The starting design was a 115-residue nanobody that sat against a largely helical face of an archaeal DNA-binding protein.

Target: MPKWMMGEMRNLRALMMLLKPLLAEPRRSIIKILSEGVKGTNEIYQALQERGLNMPRSTLYYHLSALEDAGIIEMAGYREEGGGAPEKLWKLKVRKIGIDLVTGEVFKE

Starting nanobody: QLQLVESGGGLVQAGGSMRLSCAASRNIAYSAMGWHRQAPGKQRELVAKILGYVTDYADSVKGRFTISRDNTKNTVYLQMNSLKVEDTAVYYCAAYPLLESAEYWGQGTQVTVSS

Here is the predicted structure of the unmutated complex.
């Protein structure tokens, strides 16, 4: 965390307000699915259905985009589909988020 | 990679106003954003920062400068009013995506305030 962001408890509140919606369902389940390894979008879709989290594909794309924009997941390449557009592969980028309660520093693993 | 491009700098008379823009190459909704400046012979200093809706300012610019963001345009602004000669500096946009452990900087834009 850069020095210009450190040192204020109002940063903690702002961080929590930004991060909390990212961890609600179905995003929480997407994170759990990707903790098992690199997955294609279709694999994630199927795994969510098996967990009772049915949704249109456009809704899944929206959630994946939000997690990617936040830096929680990232693209891990493409799987070739023979004759069609390659399937995007995803991986978990961040497993742990911590906050130093004294300094307000955010750290990740 | 996140690219930042500042614009809007130039020459302005003391007492005038100017608006800087910082266009980002991708979504910045989950990024802390800041404006910094470096005057000749001085260290670069934070001028204003925004995280979510929370803003903060250097004492030297409070009440004169306003940071804002438009996440739909991936753009951050610095409205500078009541400009003083001591505001003369190169102004840099900085981004810190909260979960990337990386800090990104623009190329800077010159602001020159004449008396």
């Amino acid at each position: 965390m850069p020095k210009w962001m450190m040192g204020e408890m109002r940063n903690l509140r702002a961080l929590m307000m930004l991060l909390k919606p990212l961890l609600a369902e179905p995003r929480r389940s997407i994170i759990k699915i990707l903790s098992e390894g690199v997955k294609g979008t279709n694999e994630i879709y199927q795994a969510l259905q098996e967990r009772g989290l049915n949704m249109p594909r456009s809704t899944l794309y929206y959630h994946l985009s939000a997690l990617e924009d936040a830096g929680i997941i990232e693209m891990a390449g493409y799987r070739e589909e023979g004759g069609g557009a390659p399937e995007k592969l995803w991986k978990l980028k961040v497993r742990k988020i911590g906050i130093d309660l004294v300094t307000g520093e955010v750290f990740k693993e | 990679q996140l690219q930042l491009v500042e614009s809007g700098g130039g020459l302005v008379q003391a007492g005038g106003s100017m608006r800087l823009s910082c266009a980002a190459s991708r979504n910045i909704a989950y990024s802390a954003m800041g404006w910094h400046r470096q005057a000749p012979g001085k260290q670069r200093e934070l001028v204003a920062k925004i995280l979510g809706y929370v803003t903060d300012y250097a004492d030297s610019v409070k009440g004169r400068f306003t940071i804002s963001r438009d996440n739909t345009k991936n753009t951050v602004y610095l409205q500078m009013n009541s400009l003083k000669v001591e505001d003369t500096a190169v102004y840099y946009c900085a981004a810190y995506p909260l979960l990337e452990s990386a800090e990104y900087w623009g190329q800077g834009t010159q602001v020159t305030v004449s008396s």

All structures and binding effects described here were computed, not measured. Numbering runs sequentially along each chain, without an antibody scheme.

The target's Trp4 lay among the binder's Ala32, His36, Leu46, Lys49, Ala94, Tyr96 and Glu103. The binder's Leu51 and Val54 in CDR2 and Leu98 in CDR3 covered the target helix carrying Ala14, Leu15 and Leu18, while Tyr30 in CDR1 reached target Leu22, Asp69 and Ala70. Each candidate was compared with the baseline, the best design up to that point.

The first replacement, E103L, changed a CDR3 glutamate that touched target Pro2 and hydrogen-bonded to Trp4. Predicted binding was essentially unchanged, and the baseline stayed. Leucine kept the Pro2 contact, but the hydrogen bond went, as did the packing of binder Ala94 and Tyr96 against Trp4. That bond therefore seemed dispensable.

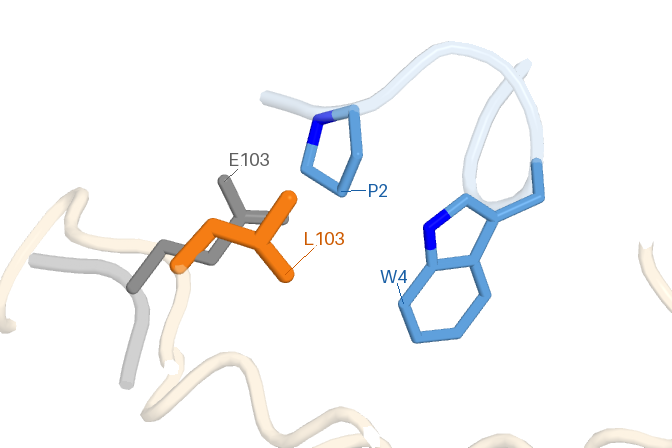
E103L is shown with the old side chain in gray, the new one in orange, and target Pro2 and Trp4 in blue. In every panel, a dashed line is a polar contact in that particular model; only those that persist from model to model count as bonds in the text.

L98K put lysine in place of the CDR3 leucine resting on target Leu15. This was predicted to impair binding severely. No reliable bound arrangement emerged, plausibly because burying a charge against a nonpolar surface is costly.

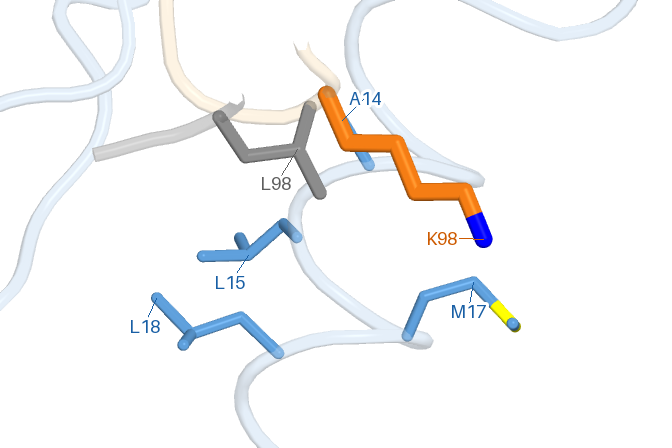
L98K is shown with target Ala14, Leu15, Met17 and Leu18.

The next candidate combined G52W and D56H in CDR2. Gly52 grazed target Leu18, and Asp56 formed a salt bridge with target Arg10 while lying near the like-charged Glu8. The pair greatly impaired predicted binding and left the nanobody's placement uncertain. Crowding by tryptophan or loss of the salt bridge could have been responsible.

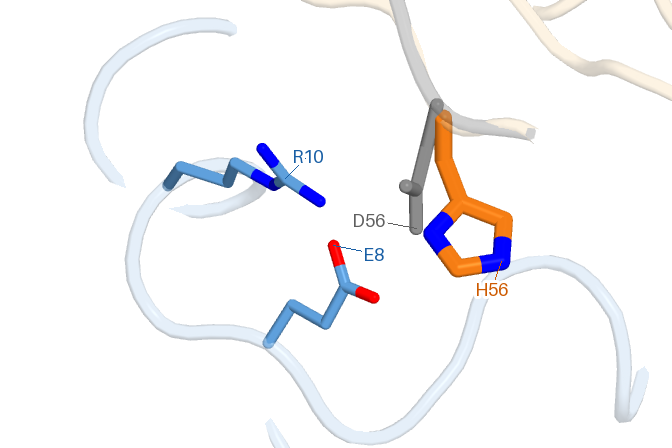
D56H is overlaid on the baseline's pose beside target Glu8 and Arg10.

E100D shortened a CDR3 glutamate that only brushed target Lys108. It was predicted to improve binding and was carried forward. Asp100 formed a salt bridge with target Lys93 and a backbone-to-backbone hydrogen bond with Met1, suggesting that the shorter side chain placed its charge better. CDR1 contacts shifted too: binder Arg26 gained salt bridges to target Glu68 and Asp69, Tyr30 traded Asp69 for Ala66, and Asn27 and Ala32 lost their packing against Asp69 and Trp4, respectively.

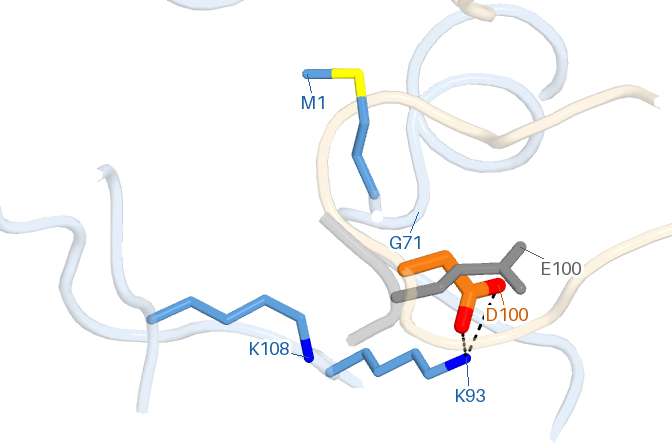
E100D is shown with target Met1, Gly71, Lys93 and Lys108.

In CDR2, K49V removed a lysine that lay against target Trp4 and Met5 and hydrogen-bonded to the Trp4 backbone. Predicted binding was sharply impaired, with no dependable model of the complex. Valine's short side chain cannot donate that bond and probably could not fill the same space.

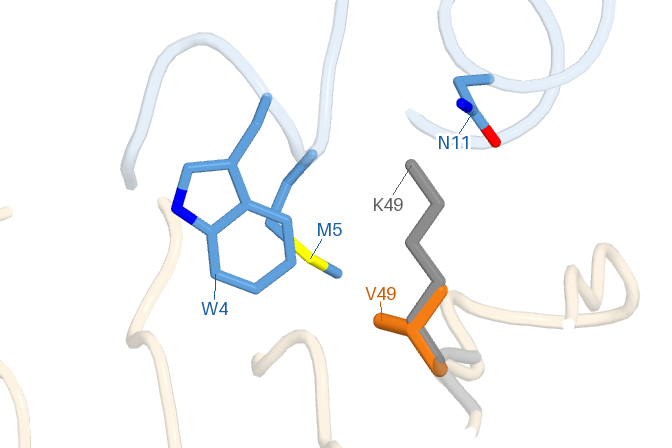
K49V is overlaid on the baseline's pose beside target Trp4, Met5 and Asn11.

M33Y enlarged a CDR1 residue in marginal contact with target Met5. The replacement was predicted to impair binding. Tyrosine hardly reached Met5 either. Elsewhere, binder Ser31 gained a hydrogen bond to target Asp69, Arg26 lost its bridge to that residue, and Tyr30 lost a hydrogen bond to target Arg27. The ring may have acted indirectly by shifting the loop.

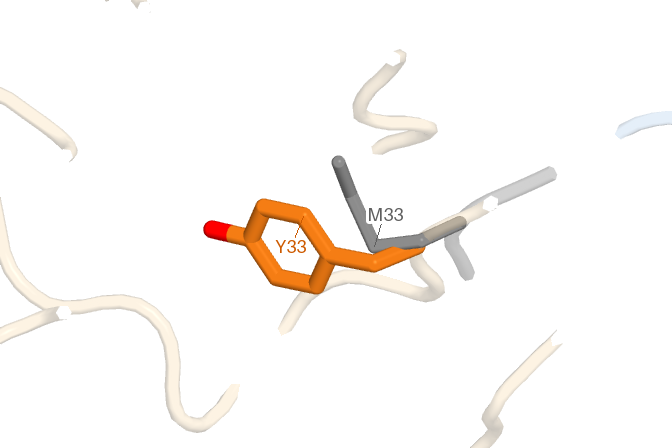
M33Y is shown with no target residue near enough to draw.

Ser101 in CDR3 skimmed target Met1 and Lys108 before the replacement S101M. The computed effect was a large impairment of binding, and the nanobody could not be placed with confidence. Such faint contacts did not explain the result.

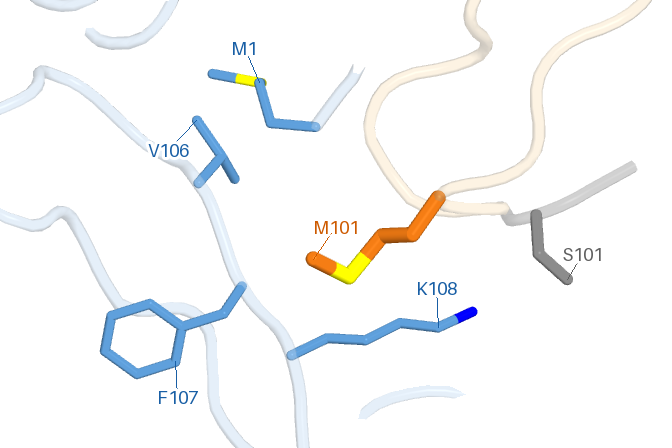
S101M is shown with target Met1, Val106, Phe107 and Lys108.

V54I and L98F together enlarged two nonpolar residues. In the baseline, Val54 lay on target Arg10 and Ala14, and Leu98 on target Met1, Leu15, Leu18 and Leu19. This candidate was predicted to impair binding greatly and gave no trustworthy complex. Overfilling was a plausible cause, though the pair alone could not show where.

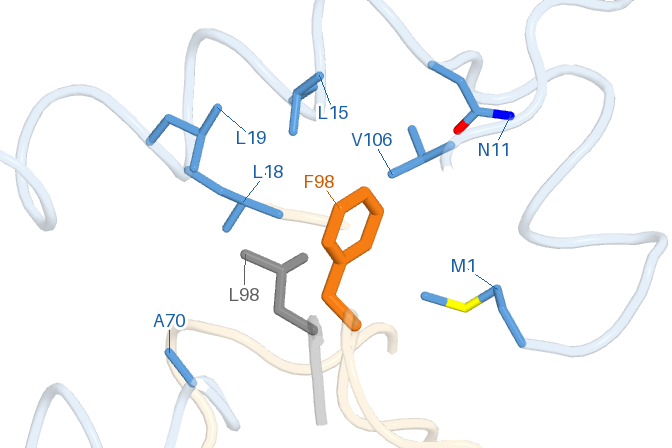
L98F is shown among target residues including Met1, Leu15, Leu18 and Leu19.

L99G and D100W altered neighbors in CDR3. Leu99 touched target Leu19, Ile72 and Ile97 and shared a backbone hydrogen bond with Ala70, while Asp100 held target Met1 and Lys93. Together they severely impaired predicted binding, leaving no clear docking arrangement. Lost nonpolar packing, a looser backbone and a bulky ring in place of a salt bridge could each have contributed.

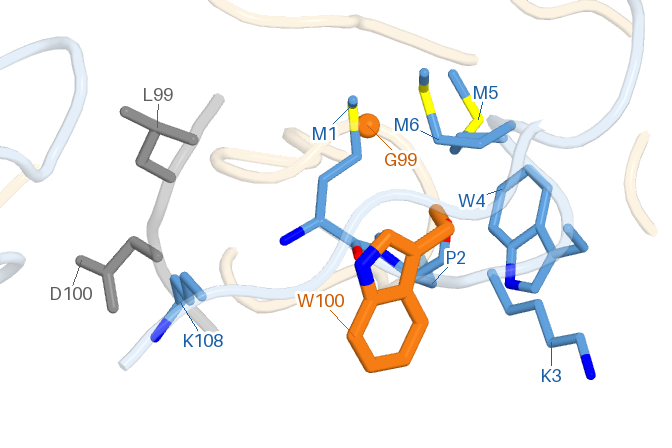
L99G and D100W are overlaid on the baseline's pose beside target Met1 through Met6 and Lys108.

Y30L replaced the CDR1 tyrosine that rested on target Leu22, Ala66 and Ala70 and hydrogen-bonded to target Arg27. Binding was predicted to be heavily impaired, and the modelled placement was unreliable. Leucine lacks both the flat ring and the hydroxyl, so nonpolar character alone was apparently insufficient.

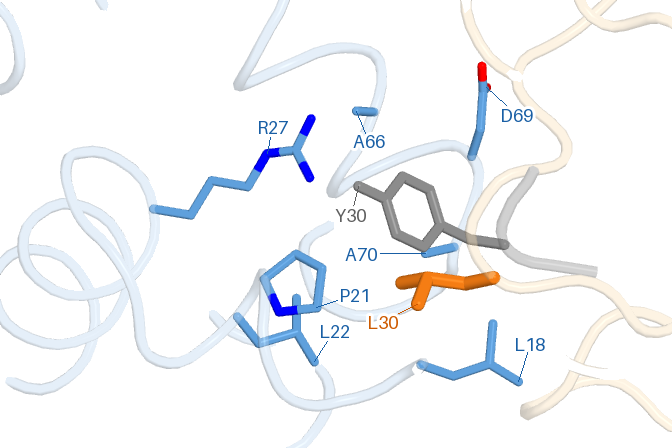
Y30L is shown among target residues including Leu22, Arg27, Ala66 and Ala70.

L98F was then tried alone, changing the leucine set against target Met1, Leu15, Leu18 and Leu19. It was predicted to impair binding. Phenylalanine exchanged Leu18 for target Ala70, and although binder Tyr30 regained target Asp69, Leu99 lost Ile72 and Arg26 lost Glu68. The rigid ring probably fitted less well than leucine. The penalty was smaller than for the earlier pair, suggesting that V54I had added to the harm there.

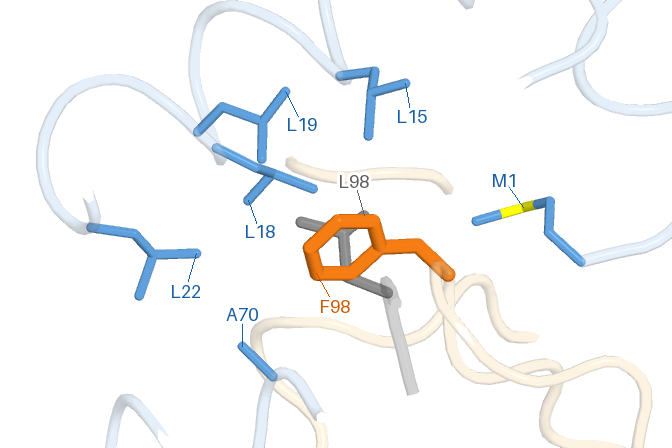
L98F is shown with target Met1, Leu15, Leu18, Leu19, Leu22 and Ala70.

R26K kept the positive charge of a CDR1 arginine that bridged target Glu68 and Asp69. Predicted binding was impaired. Lysine made no lasting target contact, perhaps because its single amino group spans two carboxylates less readily than arginine's broad guanidinium.

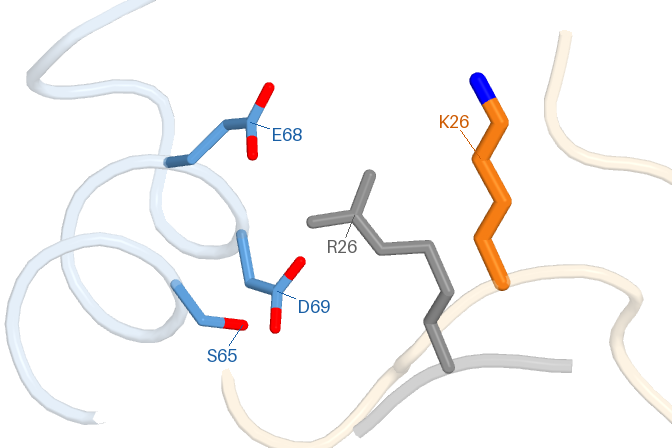
R26K is shown with target Ser65, Glu68 and Asp69.

Also in CDR1, N27K was paired with Y30F. Binder Asn27 lightly touched target Asp69, and Tyr30 contacted target Leu22, Arg27, Ala66 and Ala70. The combination was predicted to impair binding strongly and yielded no credible bound structure. The missing hydroxyl or the new charge beside binder Arg26 might have mattered, but their effects could not be separated.

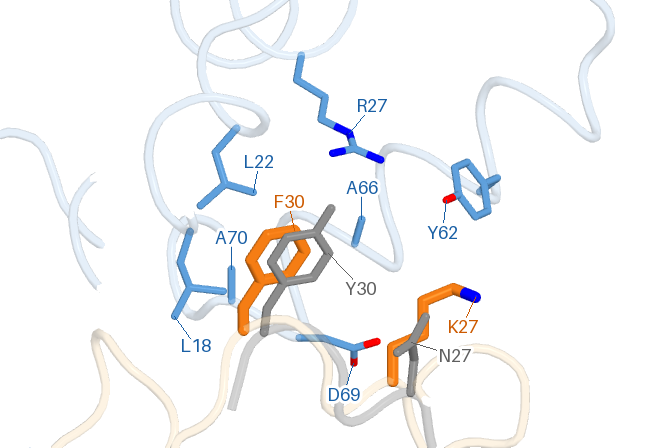
N27K and Y30F are shown among target residues including Leu22, Arg27 and Asp69.

P97H changed a CDR3 proline that scarcely reached target Met1, Asp69 and Ala70. Predicted binding improved, and this candidate became the baseline. His97 hydrogen-bonded to the Asp69 backbone and lay against Ala70, probably helping because it offers a donor that proline lacks. Binder Asn27 and Tyr30 returned to Asp69, and Ala32 to Trp4. The Arg26 salt bridges and Tyr30's bond to target Arg27 disappeared, so neither seemed essential in this setting.

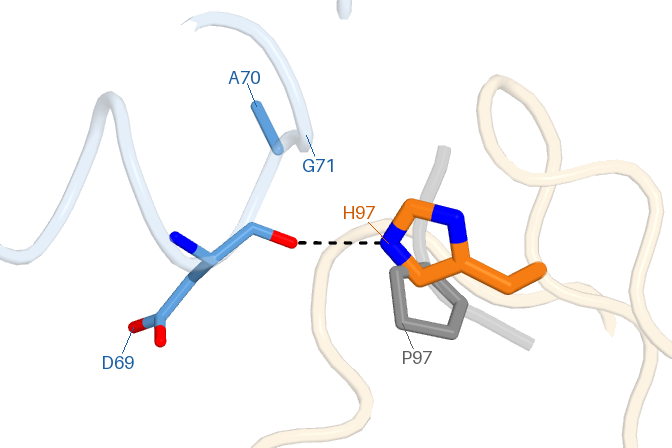
P97H is shown with target Asp69, Ala70 and Gly71.

L99D and D100S moved a negative charge one place along CDR3. Leu99 now touched target Ile72 and Ile97 and made a backbone hydrogen bond to Lys108, while Asp100 bridged target Lys93 and Lys108. A severe impairment of binding was predicted, with no well-defined complex. Likely causes were a carboxylate facing the isoleucines, the removal of the bridging aspartate, or both.

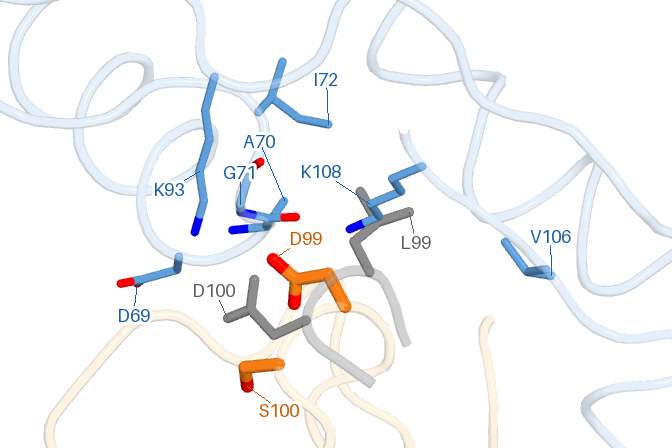
L99D and D100S are shown among target residues including Ile72, Lys93 and Lys108.

A29K in CDR1 and G52A in CDR2 changed two residues that each grazed target Leu18. The pair was predicted to improve binding, and both were kept. Ala52 settled against Leu18, Lys29 remained peripheral, and Asp100 lost its bridge to target Lys108. The added methyl group may have filled a small gap, but neither replacement was tried alone.

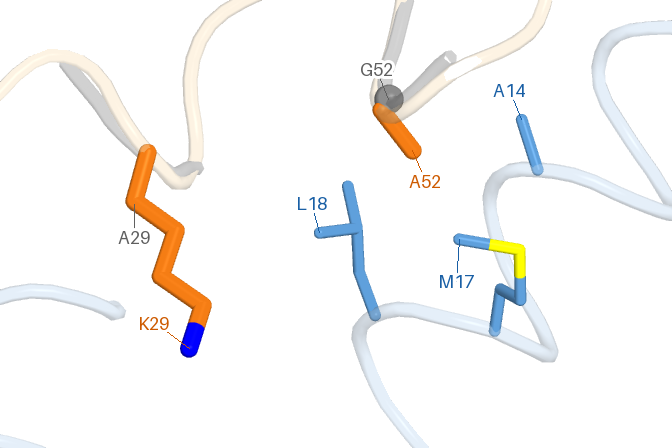
A29K and G52A are shown with target Ala14, Met17 and Leu18.

The best design overall carried A29K, G52A, P97H and E100D. It was predicted to improve binding greatly over the start, and its interface was modelled with moderate confidence.

Final nanobody: QLQLVESGGGLVQAGGSMRLSCAASRNIKYSAMGWHRQAPGKQRELVAKILAYVTDYADSVKGRFTISRDNTKNTVYLQMNSLKVEDTAVYYCAAYHLLDSAEYWGQGTQVTVSS

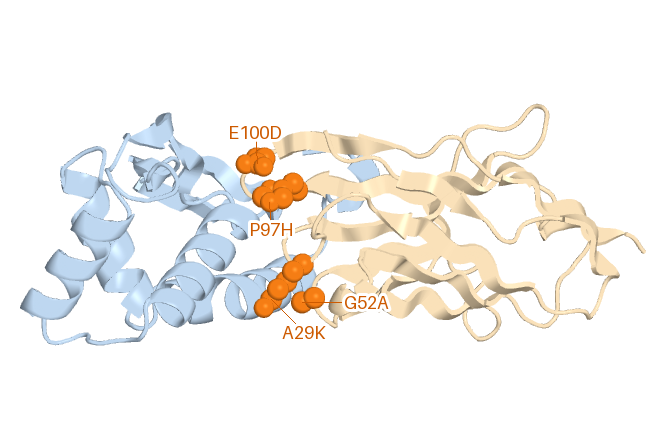
The final complex is shown with the target in pale blue, the binder in pale orange, and side chains that differ from the start as orange spheres.

The predictions favored a binder that enclosed target Trp4, with Lys49 bonding to its backbone, and that met the target's nonpolar surfaces with closely fitting side chains. That meant tyrosine at binder position 30, leucine at 98 and, on the evidence of paired replacements, leucine at 99, valine at 54 and alanine at 52. Around this core, they favored histidine at 97 to reach the backbone of target Asp69, a short acidic residue at 100 facing target Lys93, and arginine over lysine at 26, while position 103 tolerated leucine. They argued against putting charge on the nonpolar patches, trimming Tyr30 or Lys49 to smaller aliphatic residues, and adding bulk at binder positions 33, 98 or 101.